An antibody Fv against a HicB family antitoxin

The starting design was an antibody Fv whose heavy chain (HC) and light chain (LC) lay across the strands and a helix of a bacterial type II toxin-antitoxin system HicB family antitoxin. All complexes here were modeled, and all binding outcomes are predictions drawn from those models.

Target sequence: MNLIIEIEQEEDGRWIAEVPDIPGALAYGHTREEAIARVKALSLRVIAERMENGEAVPEMNDVFSVTA

Starting design: VH: EVQLVESGAEVKKPGASVKVSCKASGYTFTKYRIHWVRQAPGQRLEWMGWIKPKSGEAKYSQKFQDRVTITRDTSASTAYMELSSLRSEDTAIYYCARGLAVWSKDDDPDDDDFRHYWGQGTLVTVSS VL: QSALTQPASVSGSPGQSITISCTGTSSAGGAYYKVSWFQQHPGKAPKLMLYDVSTRASGVSSRFSGSKSGNTASLTISGLQAEDEADYYCSSGLSRDNLVFGGGTKLTVL

Numbering runs sequentially along each chain. HC R33, HC K52 and LC R96 formed salt bridges with the target's strand glutamates, while LC Y33 rested on its helix around L42 and V46.

The first variant changed HC K to S at position 31, D to N at 113 and F to L at 114, and LC G to A at 30. HC K31 had contacted target D12, HC D113 had grazed D12 and R14, HC F114 had rested against R14, and LC G30 had hydrogen-bonded to the P23 backbone. With these replacements, predicted association held, and they were not kept. HC L114 left the target while LC A30 added contact with target G24, A25 and L42, so losses and gains may have canceled.

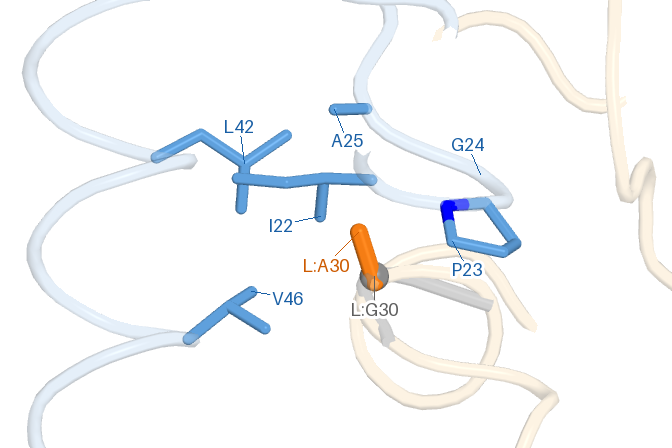
LC G to A at position 30 near target P23, G24 and L42, with old side chains gray, new ones orange and target residues blue. Only one of the repeated predictions is pictured each time, with dashes for its possible hydrogen bonds; the text counts only contacts that most of the models share.

LC Y to D at position 33 removed a ring that lay against target L42, R45, V46 and E49 and hydrogen-bonded to R45 and E49. This weakened predicted binding. The variant could not be placed reliably, but a short acid probably suits neither the hydrophobic patch nor neighboring E49.

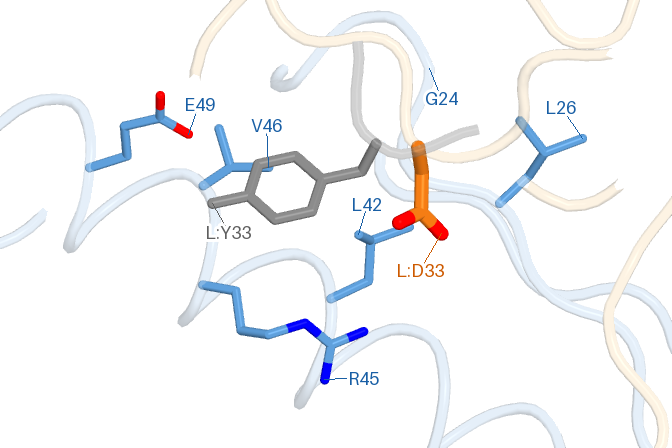
LC Y to D at position 33, overlaid on the earlier pose, with target L42, R45, V46 and E49.

HC Y to H at position 32 altered a CDR-H1 residue resting against target D12. The variant outperformed the starting design in the prediction and became the best design so far. Histidine only brushed D12, so the contacts did not explain the gain.

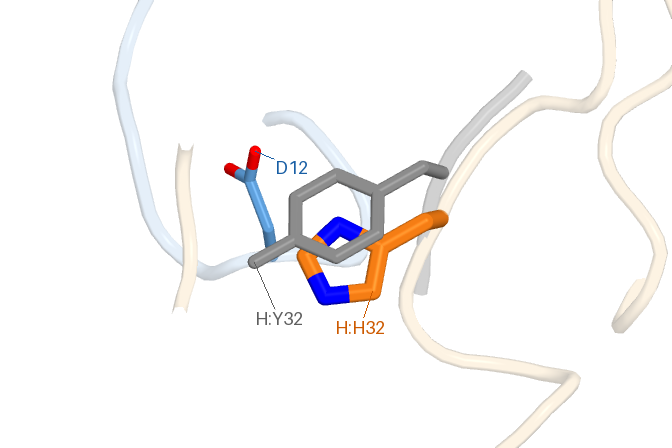
HC Y to H at position 32 beside target D12.

LC G93, in CDR-L3, skimmed target G24 and L26. When the binder carried G to A at position 93, computed affinity rose, and the replacement was kept. Its own contacts stayed faint, but HC S104 now met target Y28. Alanine may have steadied the loop.

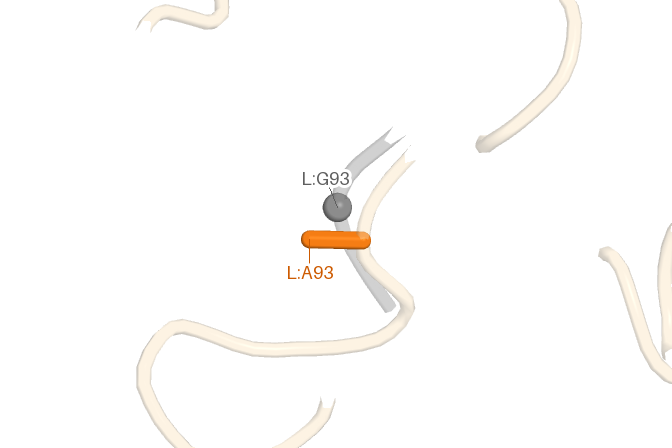
LC G to A at position 93.

The next variant combined HC R to I at position 33, K to R at 52 and D to T at 106 with LC A to G at 31. The old HC residues had formed salt bridges, R33 with target E8 and E10, K52 with E8, and D106 with R38, while LC A31 grazed P23 and G24. Modeled association deteriorated sharply. HC R52 paired with target E8, E10 and E11, but the bridges from HC 33 and 106 vanished, a plausible cost that could not be assigned to one replacement.

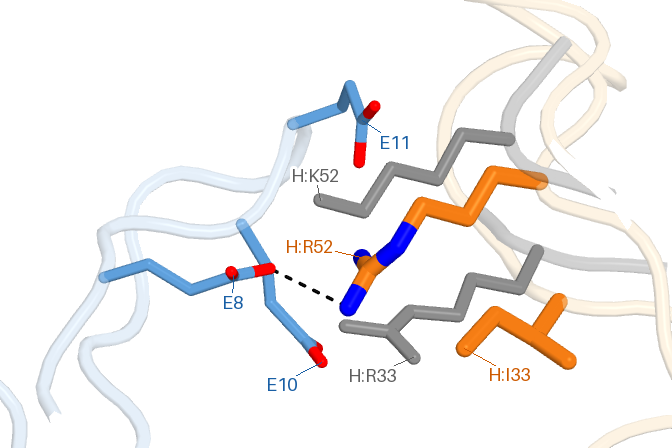
HC K to R at position 52 and R to I at 33, with target E8, E10 and E11.

HC H to V at position 32, S to T at 104 and D to E at 111 came with LC L to P at 94. HC H32 had brushed target D12, HC S104 had met Y28, HC D111 had no stable contact, and LC L94 had bonded to the G24 backbone. The set weakened predicted binding. Proline preserved that bond, but none of the new HC residues held the target, which may have contributed.

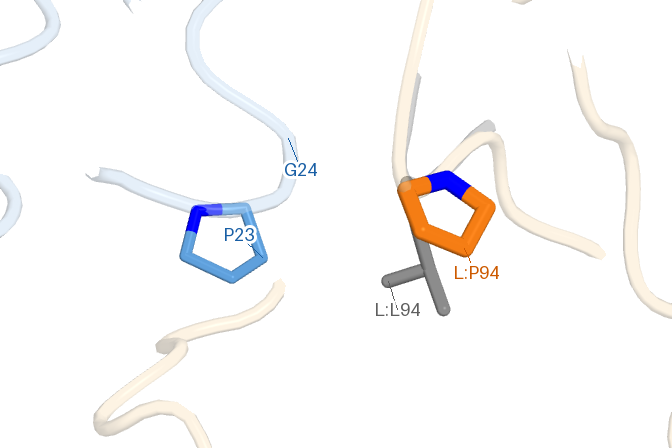
LC L to P at position 94 with target P23 and G24.

LC G to V at position 29 added a branched side chain where CDR-L1 skimmed target P23 and V46. The best design so far remained much the better predicted binder. Valine reached target E49 while HC S104 lost Y28, suggesting a shifted pose.

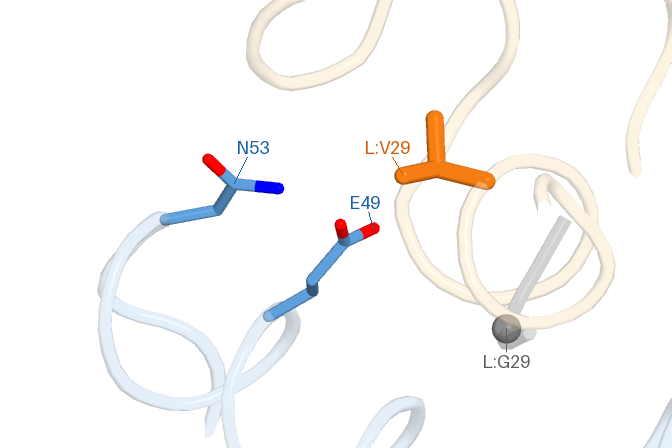
LC G to V at position 29, the old binder overlaid on the new pose, with target E49 and N53.

HC S to G at position 104 removed the side chain lying against target Y28. Computed affinity held steady, and serine stayed. Glycine made no lasting contact, so that interaction was probably worth little.

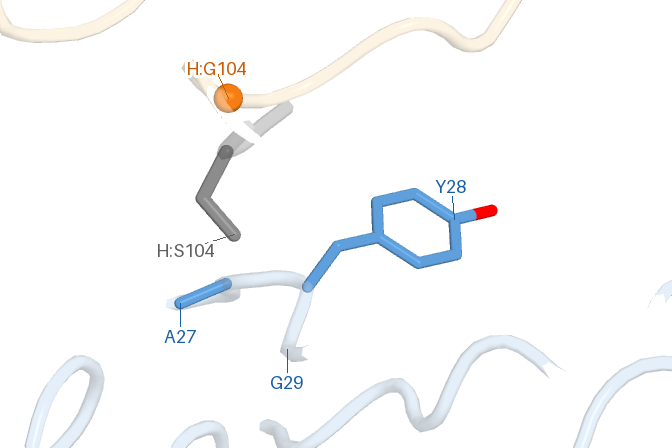
HC S to G at position 104 near target A27, Y28 and G29.

HC D to E at position 113 accompanied LC G to S at 30, Y to I at 32 and Y to D at 33. Of the old residues, only LC G30, bonded to target P23, and LC Y33, against L42, R45 and V46, had steady contacts. Predicted association deteriorated greatly. LC S30 added hydrogen bonds to the target backbone, but LC D33 retained only L42. Losing the tyrosine was a likely contributor, since that had also hurt alone.

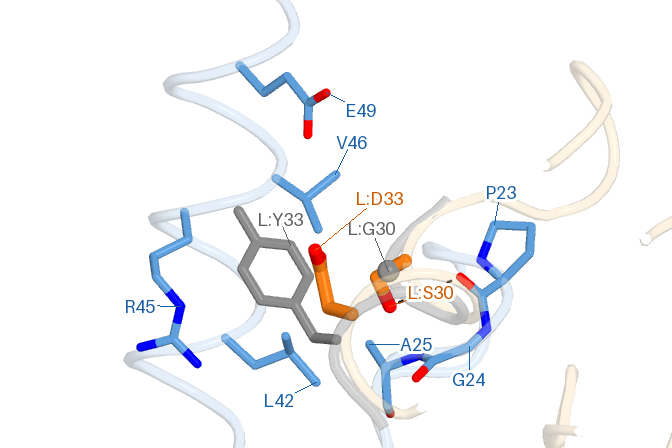
LC G to S at position 30 and Y to D at 33, with target P23, G24, L42 and V46.

Another variant joined HC K to Y at position 31 and D to T at 111 with LC S to V at 27 and G to A at 29. HC K31 had contacted target D12, HC D111 had no steady partner, and both LC residues had grazed P23. These replacements weakened modeled binding. HC Y31 still met target D12 and LC A29 reached R50. Losing a positive charge beside an acidic loop was one possible cause.

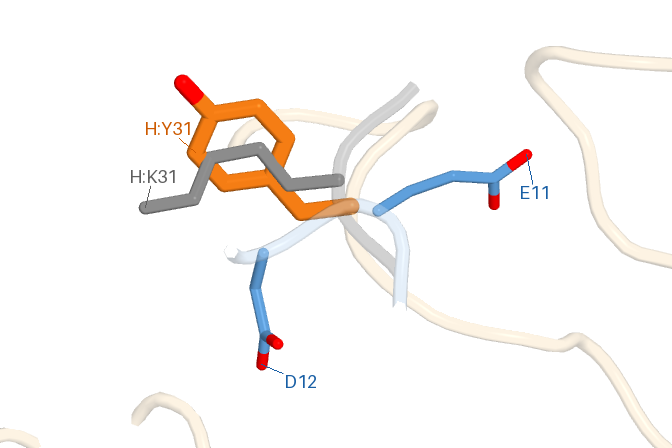
HC K to Y at position 31 with target E11 and D12.

HC W to L at position 103 shrank a CDR-H3 residue resting on target L26. The best design so far stayed the better predicted binder. Leucine lost the contact, probably lacking the reach to cover this hydrophobic strand surface.

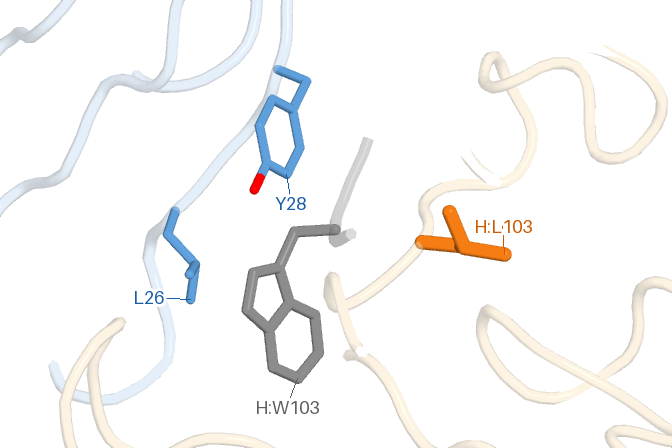
HC W to L at position 103 with target L26 and Y28.

LC G to P at position 29 constrained the backbone near target P23 and V46. With proline there, expected affinity fell. LC Y32 gained hydrogen bonds to target N53 and E55, but LC G30 lost its bond to P23, suggesting an unfavorable rearrangement of the loop.

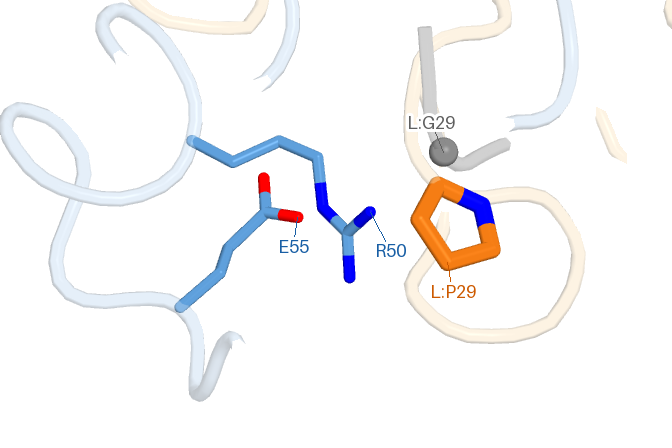
LC G to P at position 29, the old binder overlaid on the new pose, with target R50 and E55.

LC S to Y at position 95 enlarged a residue that lightly touched target E18 and L26. Modeled association deteriorated markedly. The ring lay against target P20 and P23 instead, and HC contacts shifted, as though its bulk had displaced the binder.

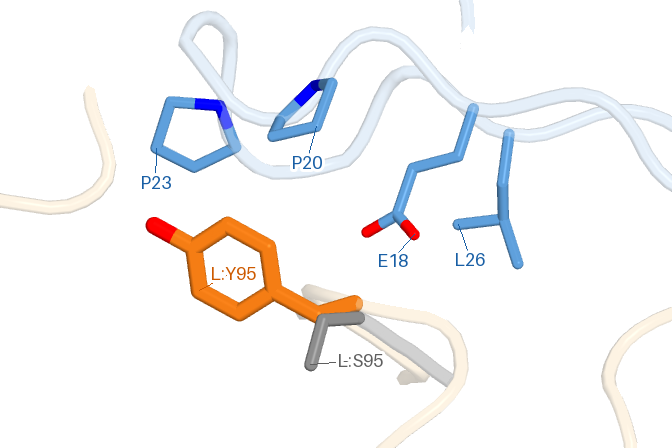
LC S to Y at position 95 with target E18, P20, P23 and L26.

HC A to L at position 101 was combined with LC G to V at 29, K to N at 34 and V to A at 35. HC A101 had grazed target Y28, LC G29 had skimmed P23 and V46, and LC K34 had brushed L26 and L42, while LC V35 had no stable contact. The combination improved predicted binding and became the best design so far. LC V29 lay against target V46 and E49, LC N34 bonded to the G24 backbone, and HC L101 lightly touched E10, I16 and Y28. Since valine alone had fared badly, its effect apparently depended on the accompanying replacements.

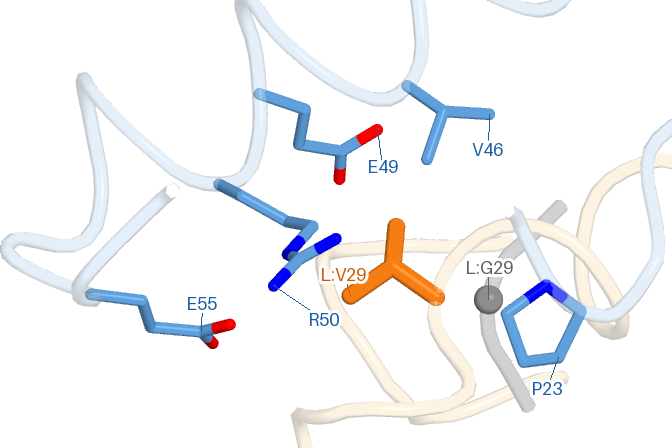
LC G to V at position 29 with target P23, V46, E49, R50 and E55.

LC R to Y at position 96 replaced the salt-bridge partner of target E6, E8 and E18, which also lay against I16 and L26. The best design so far remained far the better predicted binder. Tyrosine kept the nonpolar contacts and a backbone hydrogen bond but lost the bridges, pointing to charge as the important feature.

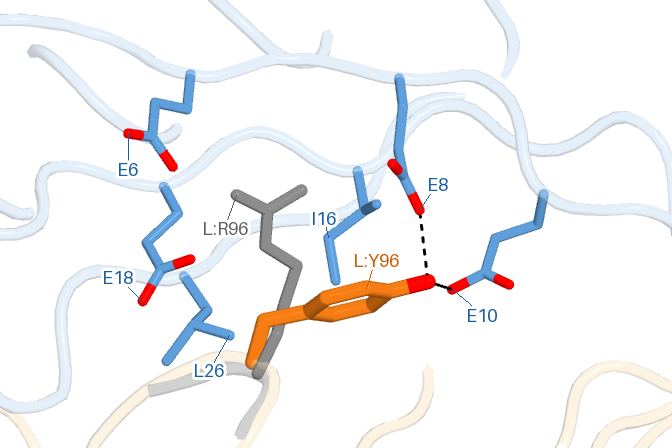
LC R to Y at position 96 with target E6, E8, I16, E18 and L26.

LC G30 now only skimmed target P23, G24 and V46. When the binder carried G to F at position 30, computed affinity fell steeply. The ring found no stable partner, and LC V29 and Y33 lost interactions with the target helix, suggesting a disturbed loop.

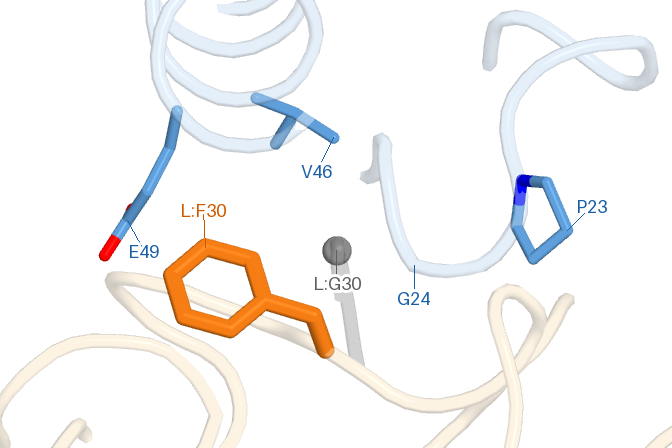
LC G to F at position 30 with target P23, G24, V46 and E49.

LC G to Y at position 30 put a hydroxyl-bearing ring at the same site. Predicted association deteriorated, though less than with phenylalanine. Tyrosine met target V46 and R50 and hydrogen-bonded to E55, perhaps partly offsetting the helix contacts that LC V29 again lost.

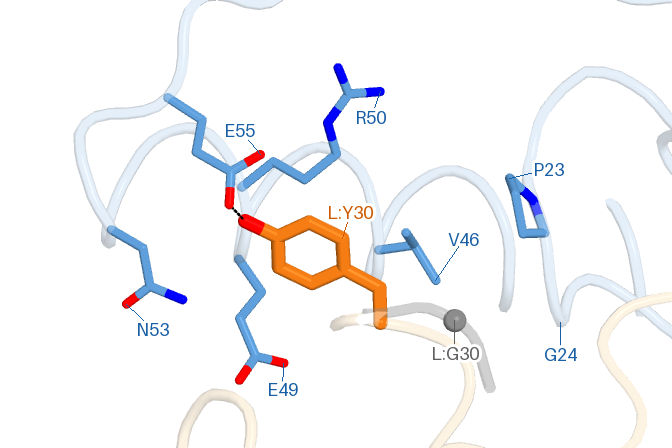
LC G to Y at position 30 with target V46, R50 and E55.

The best design overall carried HC H32 and L101 with LC V29, N34, A35 and A93. It was predicted to bind far better than the start, with moderate confidence in the modeled interface.

Final design: VH: EVQLVESGAEVKKPGASVKVSCKASGYTFTKHRIHWVRQAPGQRLEWMGWIKPKSGEAKYSQKFQDRVTITRDTSASTAYMELSSLRSEDTAIYYCARGLLVWSKDDDPDDDDFRHYWGQGTLVTVSS VL: QSALTQPASVSGSPGQSITISCTGTSSAVGAYYNASWFQQHPGKAPKLMLYDVSTRASGVSSRFSGSKSGNTASLTISGLQAEDEADYYCSSALSRDNLVFGGGTKLTVL

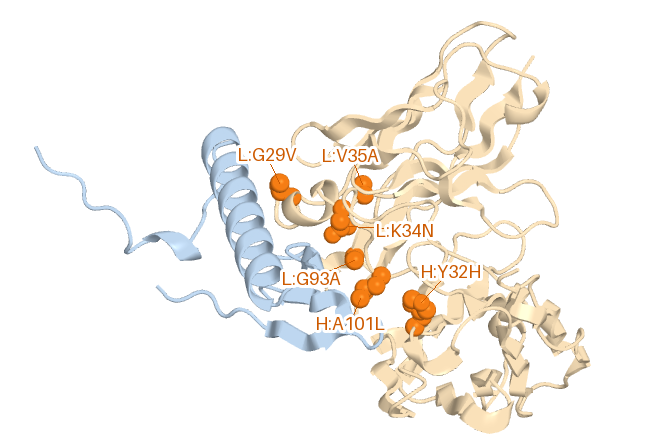
The final complex, target pale blue and binder pale orange, with side chains that differ from the start as orange spheres.

The predictions favored positive charge facing the target's strand glutamates, most clearly arginine at LC 96, with HC R33 and K52 alongside and HC D106 opposite target R38. They favored tyrosine at LC 33 against the target helix and tryptophan over leucine at HC 103. Histidine at HC 32 and alanine at LC 93 each helped, while valine at LC 29 succeeded only with accompanying replacements. They disfavored aspartate at LC 33, proline at LC 29, and aromatic rings at LC 30 or 95, even where these made new contacts.